Editing a nanobody against a Por secretion sorting domain from Raineya orbicola

The surface this nanobody covers is a patch of beta strands and neighboring loops on the Por secretion system C-terminal sorting domain from Raineya orbicola. It mixes hydrophobic side chains with polar and charged ones. Every structure and outcome here is a computer prediction, and none has been tested in the lab.

Target sequence: MYNPVLENWAVERVYPNPAQNKANIDLVALFDENYTIKLFNLQGIEMYEQKGSINKGFNQIEVQFGNNLPKGTYLLLLTTPSQMYQHKLIVQ

Starting nanobody: QVQLVESGGGLVQPGGRLRLSCAASGFTGPIVLMQWYRQSPGTERELVAAIIIASGSTDYGDSVKGRFTISRDNAKTTVYLEMNSLKPEDTATYYCSAVTFEGQYWGRGTQVTVSS

In silico complex, binder last:
């Protein structure tokens, strides 16, 4: 196995997908950090933003994008100063 | 084939400036985000700067705010990192990254060395 780069946090899952008005991100973190979550549509336009805190240990982040988001496919980006994670999210 | 090619690295004295470029080619869908990361041997990778390609919105790591500027060309296929007031601590391999709906892609990196 190739020796991976050390990560400060890792996402375990994103659910439900498809989602209606919210989704959850389960992740485990080694350190406290502040996060930003953004949803982009298929044209790369930012449609939603949420900020919050990651605590050391297990986290469940509720992404509360609400009913204002048109139905469709989005790219979910979760970022902190140290790293980022992306996920394809379908909103129904 | 997808490629990200960094250029513009080199040796510079403290207080100096450099401009890095990252040229993207071979992508079949839109690039959402382009980023610069840096890493020195034995350290963790650090996000330096990011730009949302459609809007031009930018963000920066705390250690480079006010000194570095990320920008993009009009064709949205090349991003730049203008590095001013360089410090020995900025010595690293700088990697370009692109994020699409299909995944995250990386360049091979360009070396920046800040030394007397």
């Amino acid at each position: 196995m190739y020796n991976p780069v050390l990560e400060n946090w890792a996402v375990e899952r994103v659910y439900p997908n498809p989602a209606q008005n919210k989704a959850n991100i389960d992740l485990v973190a080694l350190f406290d950090e502040n996060y930003t979550i953004k949803l982009f549509n298929l044209q790369g336009i930012e449609m939603y933003e949420q900020k919050g805190s990651i605590n050391k240990g297990f986290n469940q982040i509720e992404v509360q994008f609400g009913n204002n988001l048109p139905k469709g496919t989005y790219l979910l980006l979760l970022t902190t100063p140290s790293q980022m994670y992306q996920h394809k999210l379908i909103v129904q | 084939q997808v490629q990200l090619v960094e250029s513009g690295g080199g040796l510079v004295q403290p207080g100096g400036r450099l401009r890095l470029s990252c040229a993207a080619s071979g992508f079949t869908g839109p690039i959402v985000l382009m980023q610069w990361y840096r890493q020195s041997p034995g350290t963790e990778r650090e996000l330096v700067a990011a730009i949302i390609i459609a809007s031009g919105s930018t963000d920066y790591g705390d250690s480079v705010k006010g000194r570095f500027t990320i920008s993009r060309d009009n064709a949205k296929t090349t991003v730049y990192l203008e590095m001013n007031s360089l410090k020995p601590e900025d010595t690293a391999t700088y990697y370009c990254s692109a994020v699409t709906f299909e995944g995250q892609y990386w360049g091979r990196g360009t070396q920046v060395t800040v030394s007397s």

Positions count sequentially along each chain, without an antibody numbering scheme. At the start, the binder's V32 in CDR1 rests on target F40 and L75, and its I52 in CDR2 lies against target K38 and F40. In CDR3, V99 and Q104 touch target M84, T100 makes a backbone hydrogen bond to target Q86, and F101 nestles among target N41, L42, Y74 and L75. Edits are always to the binder, and each candidate is made from, and compared with, the best design so far.

The first candidate changes F to Y at position 101, and predicted binding is sharply reduced. The model cannot place this binder with confidence, so there are no new contacts to read. Tyrosine adds only a hydroxyl, which suggests that the site around target L42 and L75 lacks either room or a partner for it.

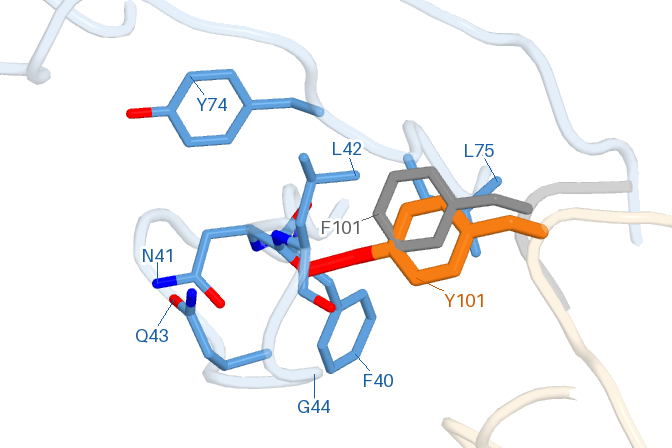
F to Y at position 101 near target L42, Y74 and L75, with the old side chain gray, the new one orange and target residues blue. The close-ups each come from a single predicted structure, whose polar contacts are dashed; the discussion ignores those that don't recur across predictions.

With F to L at position 101, predicted binding is also greatly reduced, again without a reliable pose. Leucine is hydrophobic but smaller, and it has no flat ring. Greasiness alone is apparently not enough among target N41, L42, Y74 and L75. Neither edit is kept.

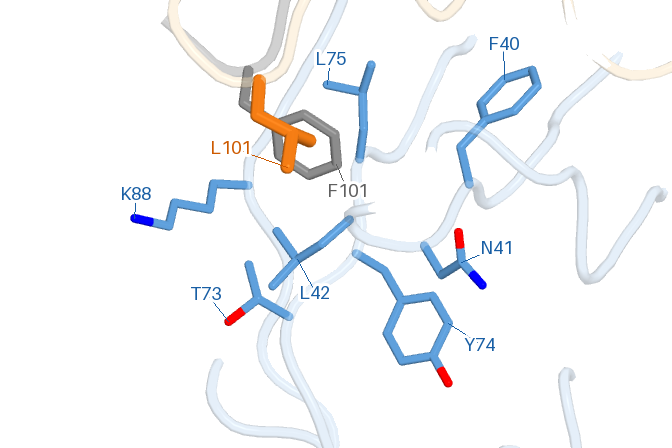
F to L at position 101, with target N41, L42, Y74 and L75.

Changing V to I at position 32 leaves predicted binding essentially unchanged. Isoleucine keeps valine's contacts with target F40 and L75 and also reaches G44. The extra carbon seems to fit without adding much, and valine stays.

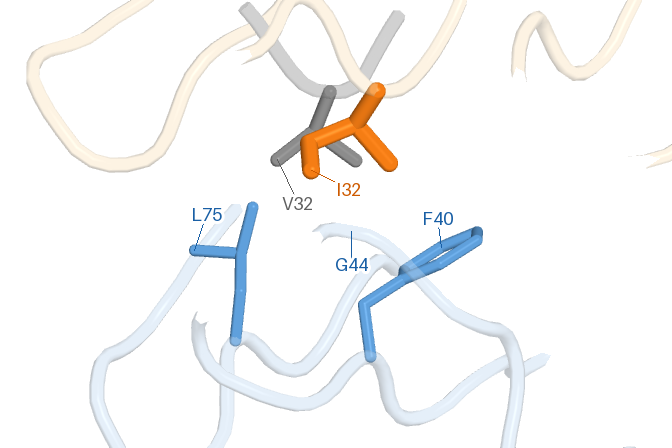
V to I at position 32 beside target F40, G44 and L75.

Next comes Q to L at position 104 in CDR3, and predicted binding is greatly improved. Glutamine lay against target M84, while leucine touches both M84 and Q86. A nonpolar side chain is plausibly a better cover for methionine than an amide, which prefers water or a hydrogen bond partner. Elsewhere, binder V32 gains target G44, binder Q35 gains M84, and binder L47 forms a backbone-to-backbone hydrogen bond with target P81. This becomes the best design so far.

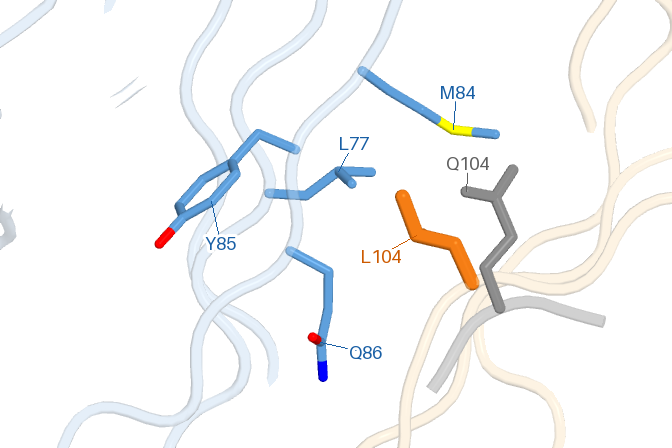
Q to L at position 104, with target L77, M84, Y85 and Q86.

On this new background, F to L at position 101 leaves predicted binding heavily reduced. Here the phenylalanine also reaches target T73 and makes a backbone hydrogen bond to Q86. With leucine, no dependable pose emerges, so the gain at 104 does not appear to make the ring dispensable.

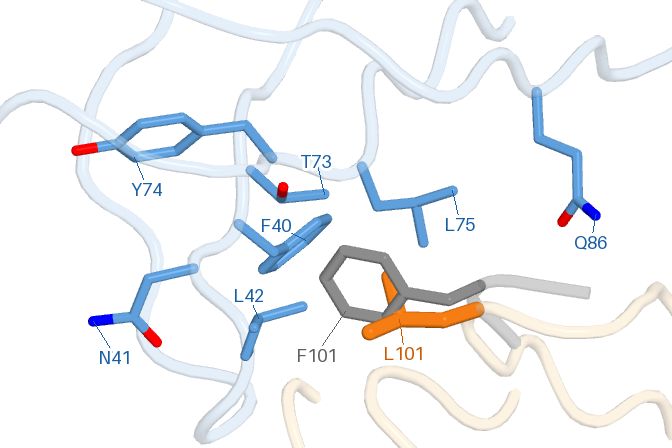
F to L at position 101 among target L42, T73, Y74, L75 and Q86.

F to Y at position 101 is revisited too, and predicted binding is again much reduced. The ring's contacts with target L42, Y74 and L75 give way to an uncertain placement of the binder. Getting the same result on both backgrounds strengthens the inference that the hydroxyl is unwelcome, and F101 remains.

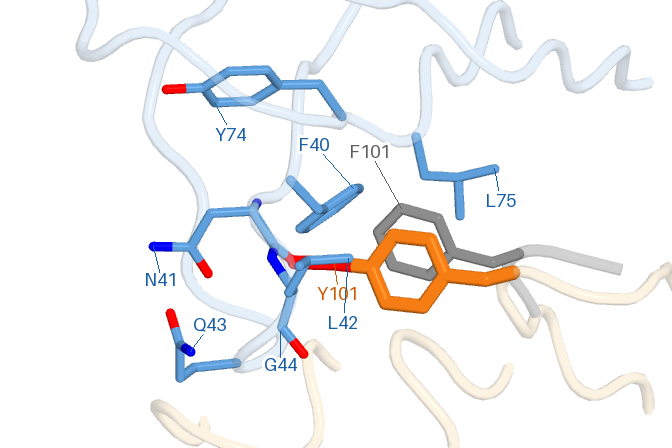
F to Y at position 101 beside target N41, L42, Y74 and L75.

In CDR2, a candidate swaps I to L at position 52. Predicted binding is reduced by a wide margin. Both isomers touch target F40, but binder L47 loses its packing against target P81. The different branching may shift how the nanobody sits, though the local contacts do not explain so large a drop.

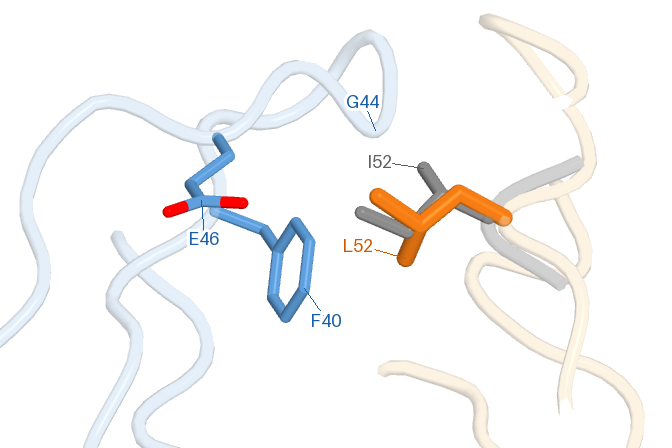
I to L at position 52, with target F40, G44 and E46.

Two edits arrive together, Q to L at position 35 in CDR1 and F to I at position 101, and predicted binding is strongly reduced. Position 35 touches target M84 either way. I101 holds on to target L42, L75 and the backbone bond to Q86 and adds K88, but gives up N41, T73 and Y74. Binder E44 also gains a hydrogen bond to target N8. Losing the ring is the natural suspect, but the pair cannot be separated, and both are dropped.

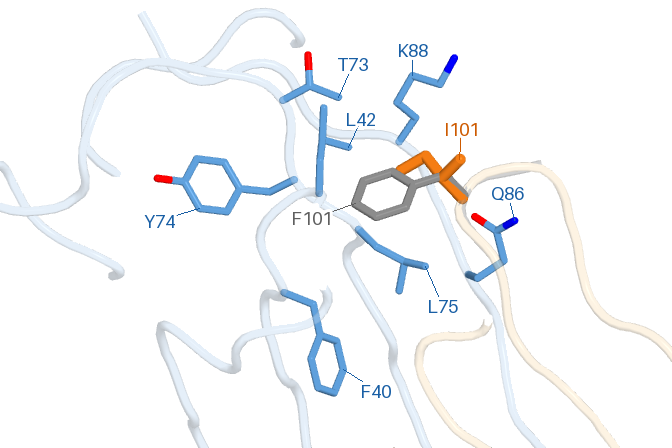
F to I at position 101, with target L42, T73, Y74, L75, Q86 and K88.

Reversing a CDR3 charge, E to R at position 102, gives markedly reduced predicted binding. Either side chain only grazes target Q86, yet binder V99 loses target L75 and F101 loses its backbone bond to Q86. Arginine may unsettle the loop, perhaps through repulsion from nearby target K88.

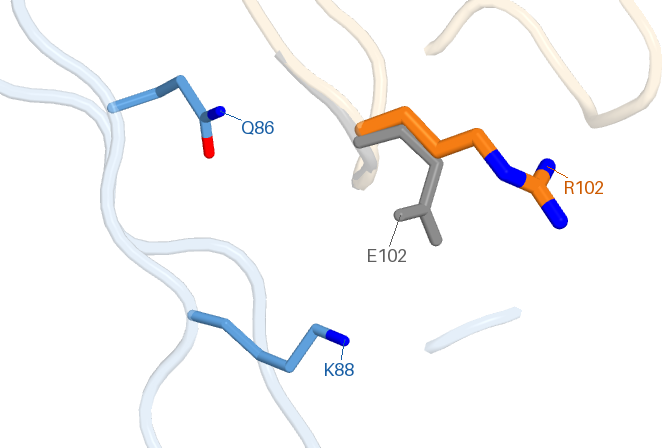
E to R at position 102 near target Q86 and K88.

One residue along, G to R at position 103 reduces predicted binding, though less severely. The position makes only slight contact with target Q86 before and after, so the contacts offer no explanation. Glycine may allow a backbone shape that the loop needs. Neither arginine is carried forward.

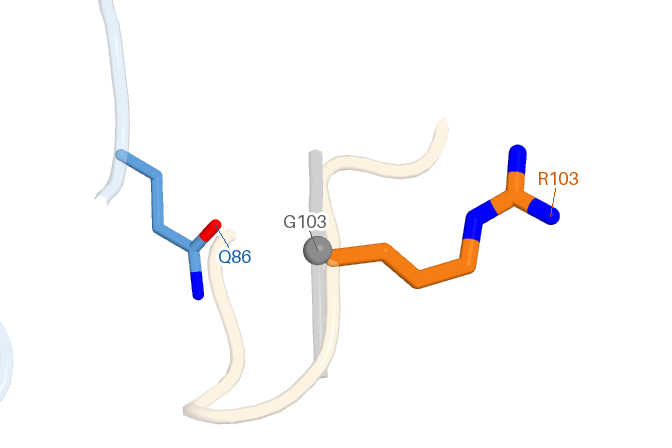
G to R at position 103 next to target Q86.

Back in CDR1, the edit is L to R at position 33, and predicted binding is improved. Leucine merely brushed target F40 and L77, whereas arginine packs against L77. No salt bridge appears, so the benefit may come from the long hydrocarbon stem reaching the target. Binder V99 loses target M84, but this is now the best design so far, carrying R33 and L104.

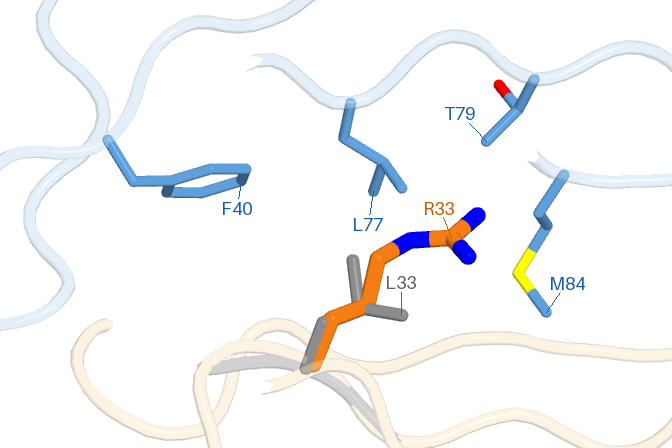
L to R at position 33, with target F40, L77, T79 and M84.

For L to R at position 104, predicted binding is far reduced. Arginine still lies on target M84 and adds a hydrogen bond to its backbone, but loses Q86. Binder V32 gains target L75 and V99 regains M84, while V99 leaves L75 and F101 loses its backbone bond to Q86. A new hydrogen bond evidently need not pay for disturbed packing, and leucine stays.

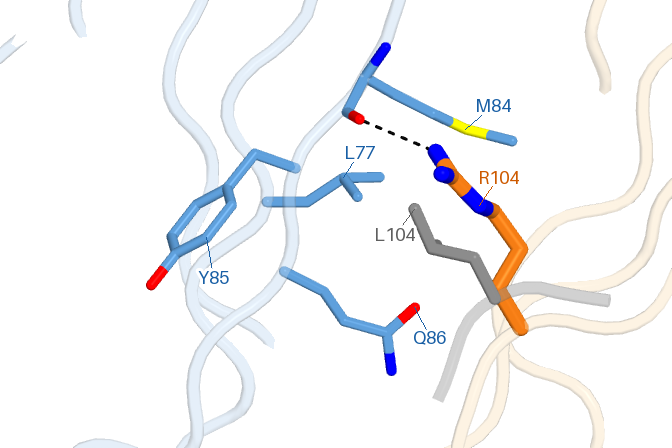
L to R at position 104 beside target L77, M84, Y85 and Q86.

Another candidate pairs Q to W at position 35 with L to N at position 104. Predicted binding is steeply reduced. Both original residues touched target M84, and the edited binder has no trustworthy pose. Tryptophan could crowd that spot, or the short, polar asparagine could cover it poorly, and either might be responsible.

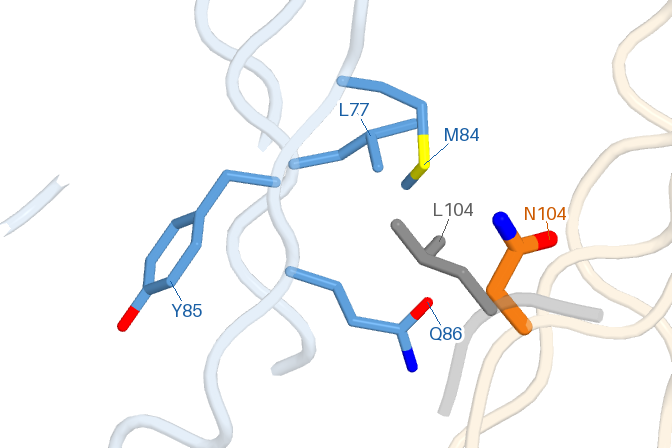
L to N at position 104, with target L77, M84, Y85 and Q86.

Combining P to L at position 30 in CDR1 with I to Q at position 52 improves predicted binding. Proline hardly reached target L42, while leucine settles against Q43. Isoleucine in this background packed on target K38 and F40. Glutamine keeps F40 and hydrogen bonds to K38 and E46, which makes chemical sense because an amide can accept from lysine and donate to glutamate. The credit cannot be divided, and both edits join R33 and L104 in the best design so far.

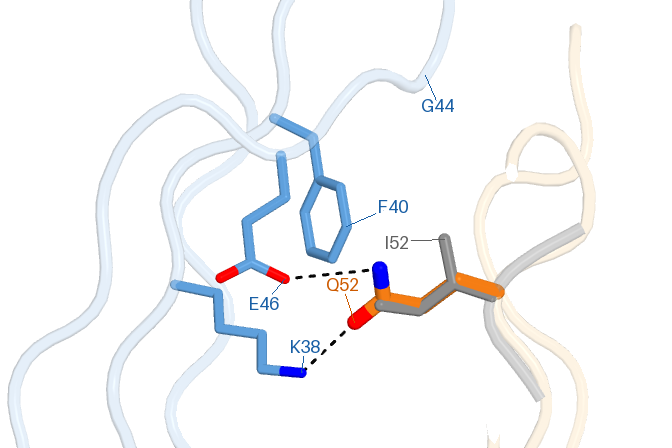
I to Q at position 52 among target K38, F40, G44 and E46.

When V to L at position 32 is combined with R to I at position 33, predicted binding is greatly reduced. L32 keeps target F40 but trades G44 for L75, and I33 touches F40 in place of L77. Binder Q52 loses its bond to target K38, F101 loses T73, and V99 moves from L75 to M84. The pair seems to rearrange contacts across all the CDRs, and it is discarded.

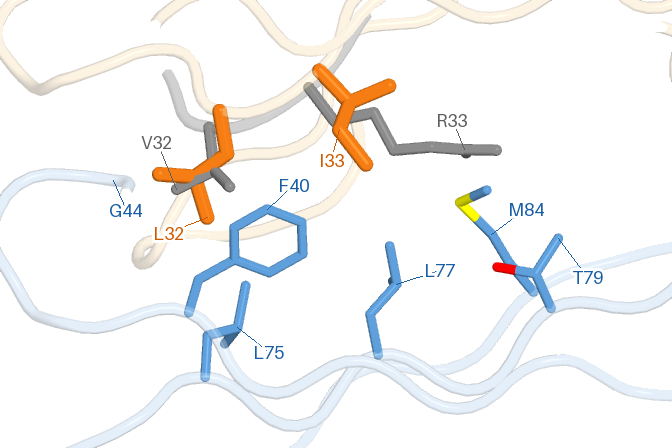
V to L at position 32 and R to I at position 33, with target F40, G44, L75 and L77.

V to T at position 32, on its own, leaves predicted binding much reduced. Threonine keeps target F40 and exchanges G44 for L75. It has nearly valine's shape, so the likely cost is a hydroxyl against hydrophobic neighbors, which also fits isoleucine being tolerated. Binder E44 gains a hydrogen bond to target N8, but binder R33 ends up near the like charge of target K38.

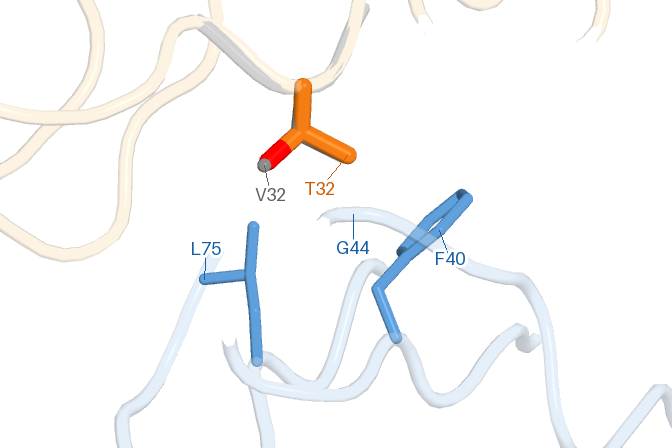
V to T at position 32 beside target F40, G44 and L75.

G to R at position 103 together with L to P at position 104 reduces predicted binding. R103 scarcely meets target Q86, just as glycine did, and P104 retains M84 and Q86. Farther off, binder Y37 loses target M84, F101 loses T73, V99 shifts from L75 to M84, and R33 approaches target K38. Since R103 alone was unfavorable on an earlier background, proline's own effect is unclear. Neither edit is kept.

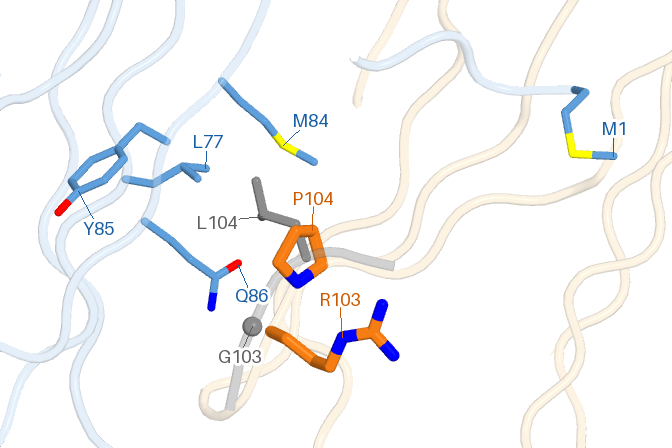
G to R at position 103 and L to P at position 104, with target L77, M84, Y85 and Q86.

The best design overall carries P to L at position 30, L to R at position 33, I to Q at position 52 and Q to L at position 104. Its predicted binding is greatly improved over the start, and the interface is modelled with confidence.

Final sequence: QVQLVESGGGLVQPGGRLRLSCAASGFTGLIVRMQWYRQSPGTERELVAAIQIASGSTDYGDSVKGRFTISRDNAKTTVYLEMNSLKPEDTATYYCSAVTFEGLYWGRGTQVTVSS

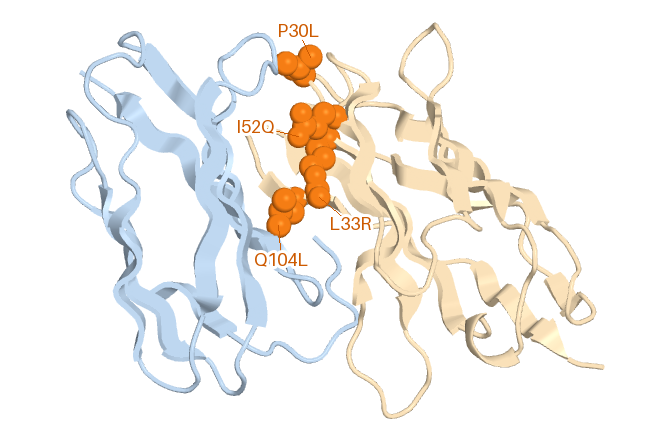
The final complex, with the target pale blue, the binder pale orange and the changed side chains as orange spheres.

For this target, the predictions favor phenylalanine at binder position 101, set among target L42, Y74 and L75, with backbone hydrogen bonds from T100 and F101 to target Q86. They favor leucine at 104 over target M84, which binder Q35, Y37 and W106 also cover. Position 32 suits valine or isoleucine against target F40, and 33 suits a long side chain such as arginine that reaches target L77. Glutamine at 52, bonding to target K38 and E46, is favored together with leucine at 30 against target Q43. The framework contributes as well, with binder L47 on target P81 and R45 bonding to target N3.

The predictions disfavor a hydroxyl at 32 or 101, a smaller aliphatic residue in place of the ring at 101, leucine at 52, and arginine at 102, 103 or 104. Even conservative swaps deserve a check of the whole interface, since an edit can keep its own contacts while loosening others some distance away.